Designing a minibinder against serine/arginine repetitive matrix protein 1

This site mixes greasy methionine, leucine and tyrosine side chains with hydroxyls, amides and charges, spread over strands, loops and a helix. A binder must cover nonpolar surface while paying for every polar group it takes away from water. The target is serine/arginine repetitive matrix protein 1 from Actinomyces, possibly a single domain of it.

Target sequence: MTACGSQEPSAASPSPAPAPASSGPAAGTRSPGEVDGAPYWSVPADVPGWSVRTMDQDGKNQLGNAVGCLFTTSQDVYQTSGRTDREETDLQAEKTTHSYEGSQVTNVSFSPAQDDLTAVKDGAGNAIETRHLEWTYTGADQQDYRGTMYLRVFTTTHMPVLMRVMYACPAGAYSATELETLMKGTALNDPGPADMDG

Starting minibinder, 89 residues: MTEEELKEKVKEILRENFKSDEALKIANAIIELVEEFGDLIEGAKVALEGIKEVLREGKLGPMELIIASQVKDIMERYLEELEKEAAAQ

Predicted starting complex, target first:
Amino acid sequence: MTACGSQEPSAASPSPAPAPASSGPAAGTRSPGEVDGAPYWSVPADVPGWSVRTMDQDGKNQLGNAVGCLFTTSQDVYQTSGRTDREETDLQAEKTTHSYEGSQVTNVSFSPAQDDLTAVKDGAGNAIETRHLEWTYTGADQQDYRGTMYLRVFTTTHMPVLMRVMYACPAGAYSATELETLMKGTALNDPGPADMDG
Amino acid sequence: MTEEELKEKVKEILRENFKSDEALKIANAIIELVEEFGDLIEGAKVALEGIKEVLREGKLGPMELIIASQVKDIMERYLEELEKEAAAQ
Repeated sequence: MTACGSQEPSAASPSPAPAPASSGPAAGTRSPGEVDGAPYWSVPADVPGWSVRTMDQDGKNQLGNAVGCLFTTSQDVYQTSGRTDREETDLQAEKTTHSYEGSQVTNVSFSPAQDDLTAVKDGAGNAIETRHLEWTYTGADQQDYRGTMYLRVFTTTHMPVLMRVMYACPAGAYSATELETLMKGTALNDPGPADMDG
Repeated sequence: MTEEELKEKVKEILRENFKSDEALKIANAIIELVEEFGDLIEGAKVALEGIKEVLREGKLGPMELIIASQVKDIMERYLEELEKEAAAQ
């Protein structure tokens, strides 16, 4: 039957065609494992009132809105020392509570870190266990801010990484409903068969 | 390279790499400068001073502060290992 008409060449197909575009040219950035063998973030596209501030193929993305909120994801190569994902994640959560020491921000207060199994999901909708931090601080501009972070170390992926997503706002603009909307559009892709307690 | 030059180059690396989210990558670039400086222990101490000065400038956003603090922690560990090796001599 029809010898596949798919052999009819499109006239003018240039020989040195560039590689196909990556899958994921949408407004939400996909950093498809730029660090080979590592999980990577997808961030939401077209959230009303939010625009891209940074889109980085190294796995960092930042969105912002008009009232000064930031939504930031990061992927950071991590030196593990033979501990489990839980142990490394707990260590990094503790270190994060000291991250503002010596800076211009003041009145820093963190709530106790908590396990979370609901906010961060992979691309298929499966929950990824993280540590959850909430804090308040006074910025260098003397305004009060509130932040939330979910973080997880992956020690058993081919390239170990620290994965973080952060939402920070002037205190009066912080919205748990807004954070939920942003997180529903966010995915931590390719976590592999990682086990928190390995 | 002088101590002042090393410190300023460390600050430049931090300021220019806040679009990168890889604290280890930033720390490794700083270690290369320390190696270029020559005196590894003194260079690491000077580099740490530069990192602390950037933290005090008040120009970093909240994630940037966390990343810069992580770079500081990596450099502190680097210095501790150098000091351990020197003491074992």

All structures and binding outcomes here are computed, not measured. Each step makes one or more changes to the parent, the best binder so far.

Step 1. Binder Met63, in helix 4, rests against target Thr72, Met149, Arg164 and Met166. If the Met63Val variant were made, would it lose grip on the target? Result: Yes, its predicted grip loosens greatly, and the parent stays. No reliable bound arrangement emerges, so new contacts cannot be read. Short, branched valine probably lacks methionine's reach.

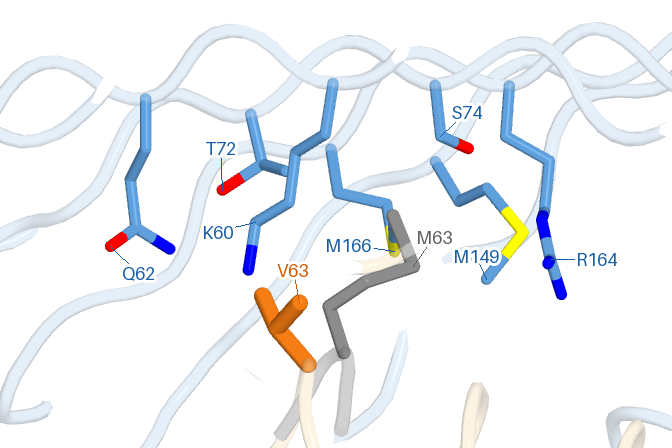
Met63Val near target Thr72, Met149, Arg164 and Met166, with the old side chain gray, the new one orange and target residues blue. Each close-up shows one of several predicted models, with close polar atoms joined by dashes; the description keeps to bonds found in a majority of the models.

Step 2. Binder Leu65, in helix 4, leans on target Tyr100. Where does Leu65Ile stand relative to the parent? Result: Ahead in predicted binding, and it is carried forward. Isoleucine keeps Tyr100 and adds target Ser103, so branching nearer the backbone may suit this edge. Loop contacts also change: binder Glu22 meets target Asp76, while binder Asp21 comes near the like-charged target Asp58.

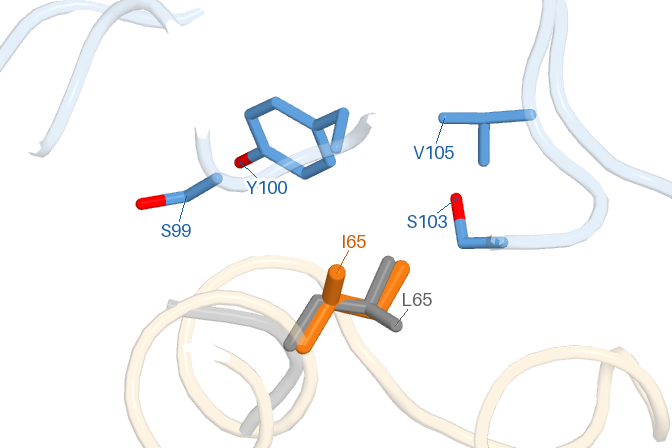
Leu65Ile beside target Ser99, Tyr100, Ser103 and Val105.

Step 3. Binder Arg56, in helix 3, makes a backbone hydrogen bond to target Gln104. Is Arg56Asp likely to hurt the interaction? Result: Yes, it is predicted to hurt, and arginine stays. Aspartate keeps the backbone bond and adds another hydrogen bond to Gln104, but binder Pro62 loses target Leu70. The added bond may not repay the lost packing or the charge reversal.

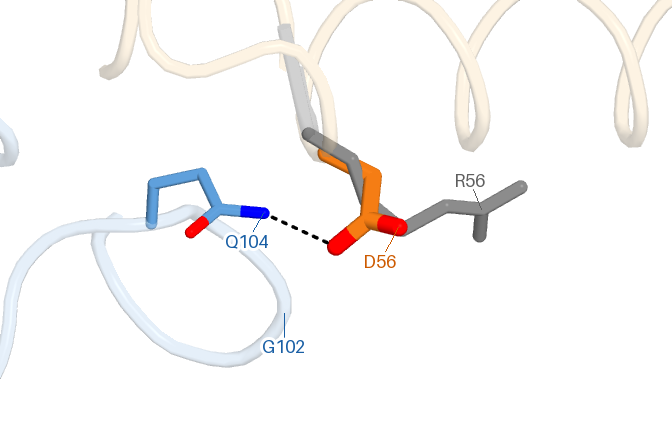
Arg56Asp beside target Gly102 and Gln104.

Step 4. Binder Glu22, in a loop, lies against target Asp76 and Val77. Would the Glu22Gly variant lose grip? Result: No, its modelled grip tightens, and it becomes the parent. Glycine only grazes target Lys60 and Asp76. The binder shifts, its Asp21 replaces Phe18 in making a backbone hydrogen bond to target Lys60, and its Lys25 loses a salt bridge to target Asp58. Removing an acid beside Asp76 may relieve repulsion, or glycine's flexibility may let the loop settle.

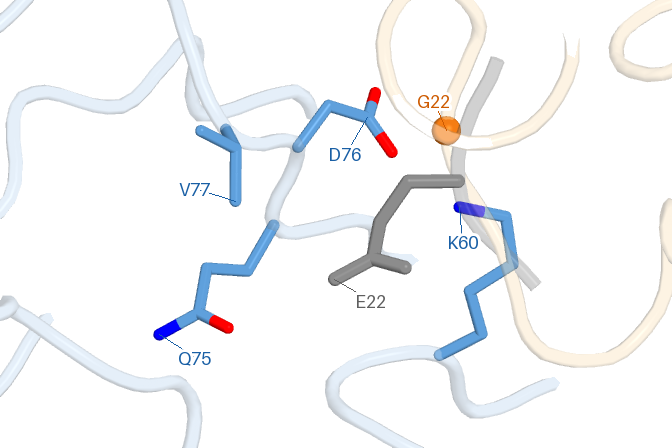
Glu22Gly beside target Lys60, Asp76 and Val77.

Step 5. In the same loop, binder Phe18 brushes target Lys60, while binder Asp21 bonds to that lysine and sits near target Asp58. Where does Phe18Leu/Asp21Leu stand against the parent? Result: Ahead in computed binding, and both changes are kept. Leu18 still only brushes Lys60; Leu21 keeps the backbone bond and settles against Asp58 as the binder shifts. Relief of charge repulsion is plausible, although neither change is tested alone.

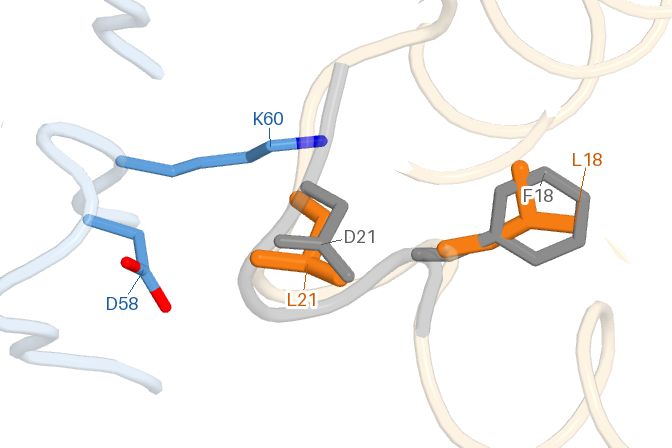
Phe18Leu/Asp21Leu beside target Asp58 and Lys60.

Step 6. In this parent, binder Met63 still touches target Thr72, Met149, Arg164 and Met166. Would Met63Val lose grip with the loop remodelled? Result: Yes, its predicted grip loosens sharply, and methionine stays. The binder shifts, and valine reaches Thr72 and Met166 but misses Met149 and Arg164, supporting the idea that it is too short.

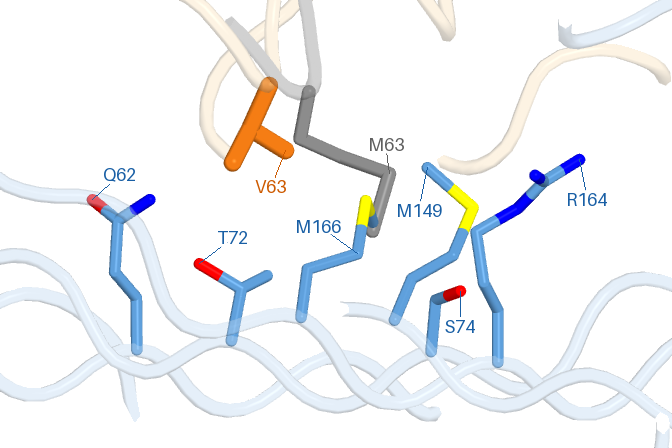
Met63Val among target Thr72, Ser74, Met149, Arg164 and Met166.

Step 7. Binder Ala29, in helix 2, has no lasting contact with the target. Is Ala29Lys likely to hurt the interaction? Result: No, the predicted interaction stays about the same, and the parent stands. Lysine finds no steady partner either, and its charge presumably remains in water.

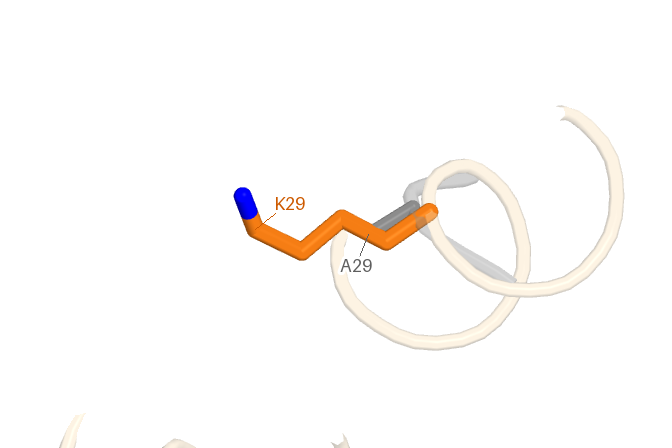
Ala29Lys, with no target residue close enough to draw.

Step 8. Binder Glu57, in helix 3, skims target Gln104. If the Glu57Arg variant were made, would it lose grip? Result: No, its expected grip is much the same, so the change is not kept. Arginine also just skims Gln104, which suggests that the sign of the charge matters little here.

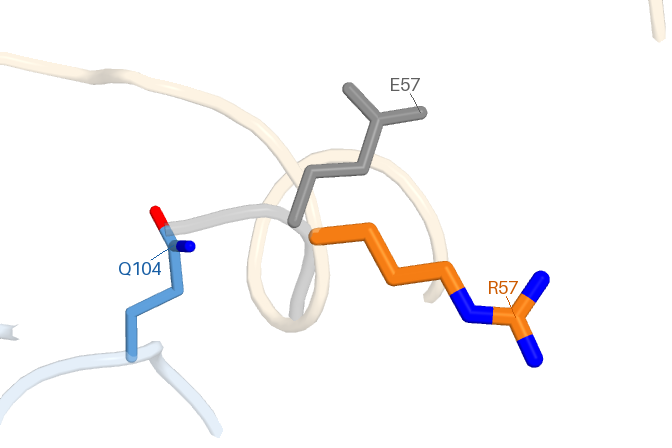
Glu57Arg beside target Gln104.

Step 9. Binder loop residue Ser20 touches target Asp56, and binder Ile66, in helix 4, nestles against Thr96, Ser99 and Tyr100 of the target's helix. Where does Ser20His/Ile66Val stand? Result: About level with the parent in predicted binding, and neither change is kept. Histidine adds a hydrogen bond to Asp56, and valine retains isoleucine's partners. Both may be tolerated, or a gain from one may mask a loss from the other.

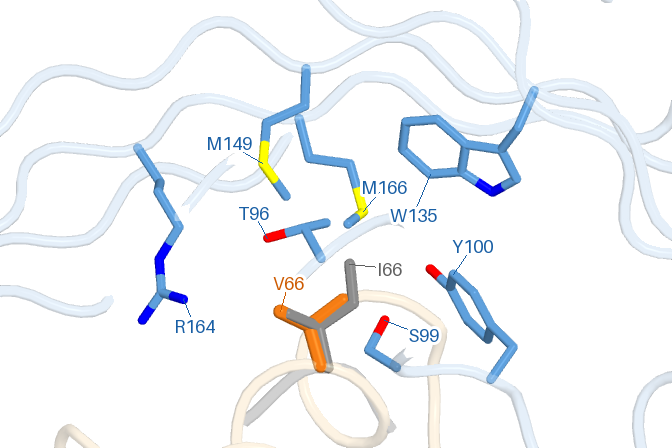
Ile66Val beside target Thr96, Ser99, Tyr100 and Met149.

Step 10. Binder Pro62, in helix 4, sits against target Leu70 and Met166 and makes a backbone hydrogen bond to target Tyr100. Is Pro62Phe likely to hurt the interaction? Result: Yes, it is predicted to hurt badly, and proline stays. Phenylalanine keeps those contacts and adds target Tyr137 and Ala168, but binder Met63 loses target Thr72 and binder Leu24 loses target Tyr78. The ring may wedge the surfaces apart, and proline's rigid backbone may also be missed.

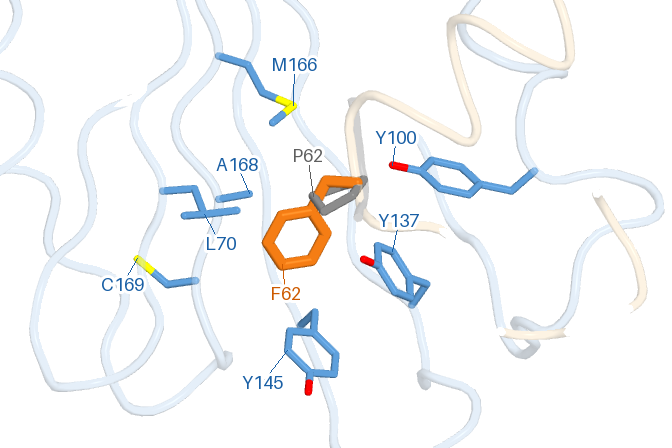
Pro62Phe among target Leu70, Tyr100, Tyr137, Met166 and Ala168.

Step 11. Binder Met63 spans Thr72, Met149, Arg164 and Met166 on the target's strands. Would the Met63Trp variant lose grip? Result: Yes, its computed grip loosens, and the parent is retained. Tryptophan gains target Lys60 and Ser74 but gives up Met149, while binder Leu21 loses its backbone bond to Lys60. The broad, stiff ring seems unable to fit where a flexible chain does.

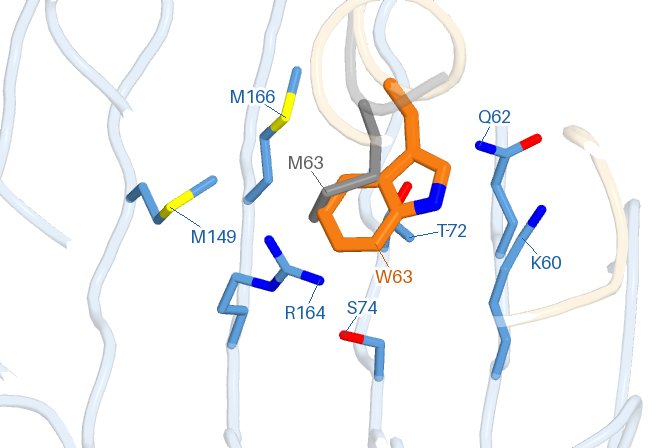
Met63Trp among target Lys60, Thr72, Ser74, Met149, Arg164 and Met166.

Step 12. Binder Leu55, in helix 3, contacts target Ser103, and binder loop residue Gly58 lightly touches target Gln104 and Ala140. Where does Leu55Ile/Gly58Asp stand? Result: Roughly level in modelled binding, so the parent stays. Isoleucine keeps Ser103, and the new aspartate only grazes Gln104. A salt bridge appears between binder Asp73 and target Lys95 without evident benefit, perhaps because water competes for those charges.

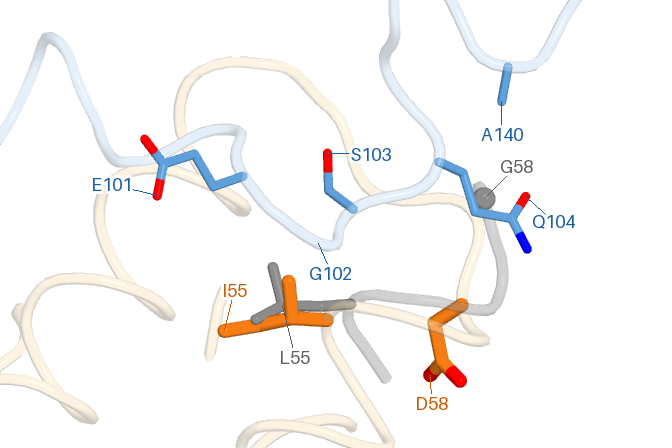
Leu55Ile/Gly58Asp beside target Ser103, Gln104 and Ala140.

Step 13. Binder Lys59, in a loop, has no regular partner on the target. Is Lys59Gln likely to hurt the interaction? Result: No, the interaction is expected to stay about the same, and lysine remains. Glutamine makes only glancing contact with target Gln104, probably too little to matter.

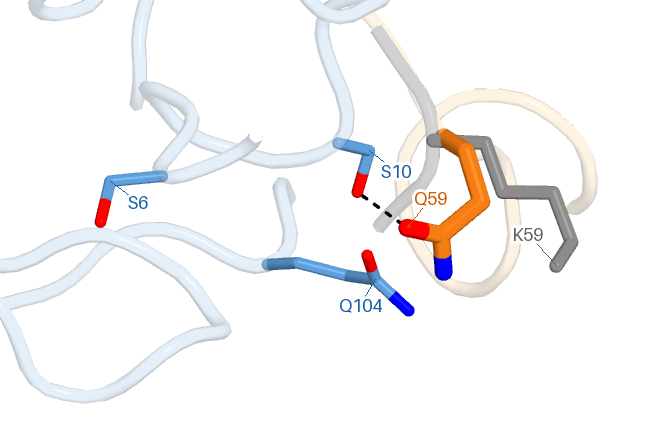
Lys59Gln with target Ser6, Ser10 and Gln104.

Step 14. Binder loop residue Lys19 just reaches target Thr54 and Lys60. Would the Lys19Gln variant lose grip? Result: No, its predicted grip holds about steady, and the parent is unchanged. Glutamine touches the same residues just as faintly, suggesting there is little repulsion between the lysines to relieve.

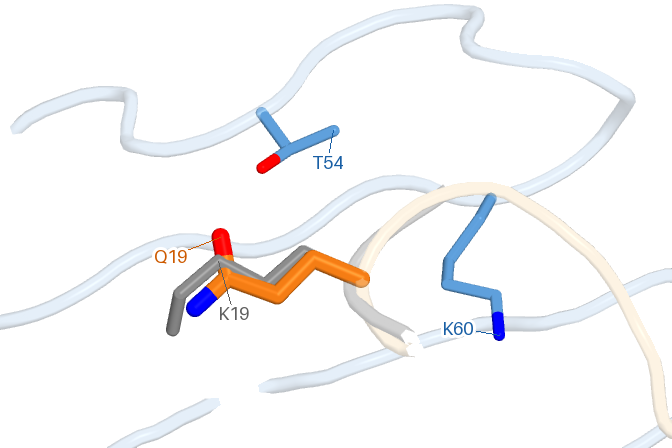
Lys19Gln beside target Thr54 and Lys60.

Step 15. Binder Ile66 presses against target Thr96, Ser99 and Tyr100. Where does Ile66Thr stand relative to the parent? Result: Far behind in predicted binding, and isoleucine stays. Threonine loses Thr96 and merely brushes target Ser99, Tyr100, Met149 and Arg164, while binder Met63 loses Met149. The similarly sized valine keeps its contacts in step 9, so the likely problem is a hydroxyl in a place that favors hydrocarbon.

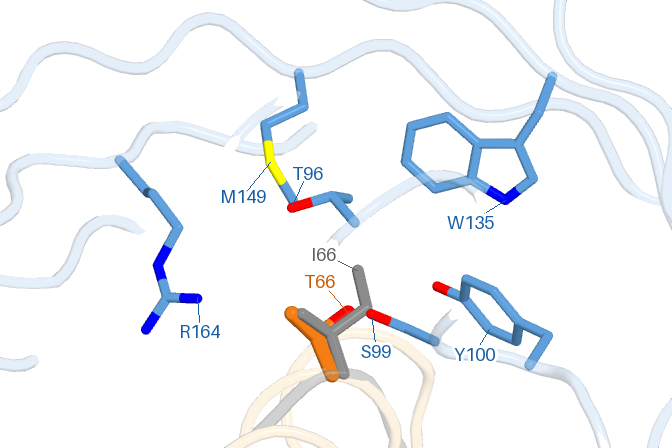
Ile66Thr among target Thr96, Ser99, Tyr100, Met149 and Arg164.

Step 16. Binder loop residue Leu60 has no persistent target contact, while binder Met63 meets target Thr72, Met149, Arg164 and Met166. Is Leu60His/Met63Gln likely to hurt the interaction? Result: Yes, the computed interaction weakens, and the parent stays. Histidine finds no steady partner, and glutamine keeps only Thr72 and Met166. Its polar amide may be a poor substitute for methionine's greasy tip, though the paired changes cannot be separated.

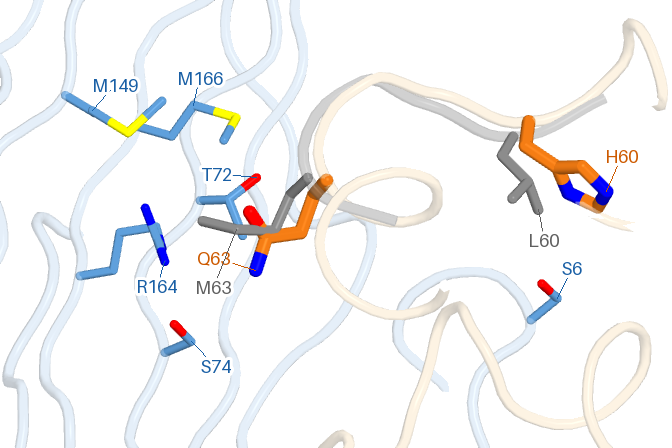
Leu60His/Met63Gln with target Thr72, Met149, Arg164 and Met166.

The best design overall is the parent from step 5, carrying Phe18Leu/Asp21Leu/Glu22Gly/Leu65Ile. Its predicted binding is far better than that of the start, and its interface is modelled with confidence.

Final sequence: MTEEELKEKVKEILRENLKSLGALKIANAIIELVEEFGDLIEGAKVALEGIKEVLREGKLGPMEIIIASQVKDIMERYLEELEKEAAAQ

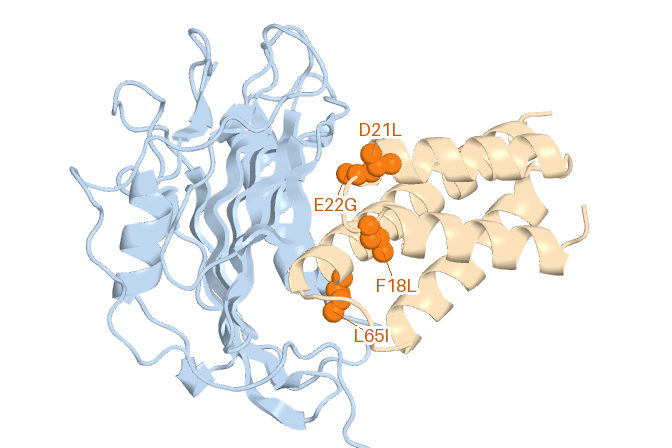
The final complex, with the target pale blue, the binder pale orange and side chains that differ from the start as orange spheres.

What does this target want? The predictions favor a closely fitted nonpolar face on binder helix 4. Position 62 prefers compact proline to phenylalanine against target Leu70 and Met166. Position 63 favors long, flexible methionine, the only residue tried there that is seen to reach target Met149. Position 65 prefers isoleucine to leucine beside target Tyr100 and Ser103, and position 66 suits isoleucine, or possibly valine, against the target's helix. Hydrogen bonds border this face, from binder Ser69 and Gln70 to target Ser99 and Arg164 respectively, though neither is tested.

In the binder loop facing target Asp58, Lys60 and Asp76, the predictions favor uncharged residues, with glycine at 22 and leucines together at 18 and 21. Binder positions 19, 29, 57 and 59 tolerate the changes tried. The things to avoid appear to be acids facing the target's aspartates, aspartate at binder position 56, bulky rings at 62 or 63, a short or polar side chain at 63, and a hydroxyl at 66.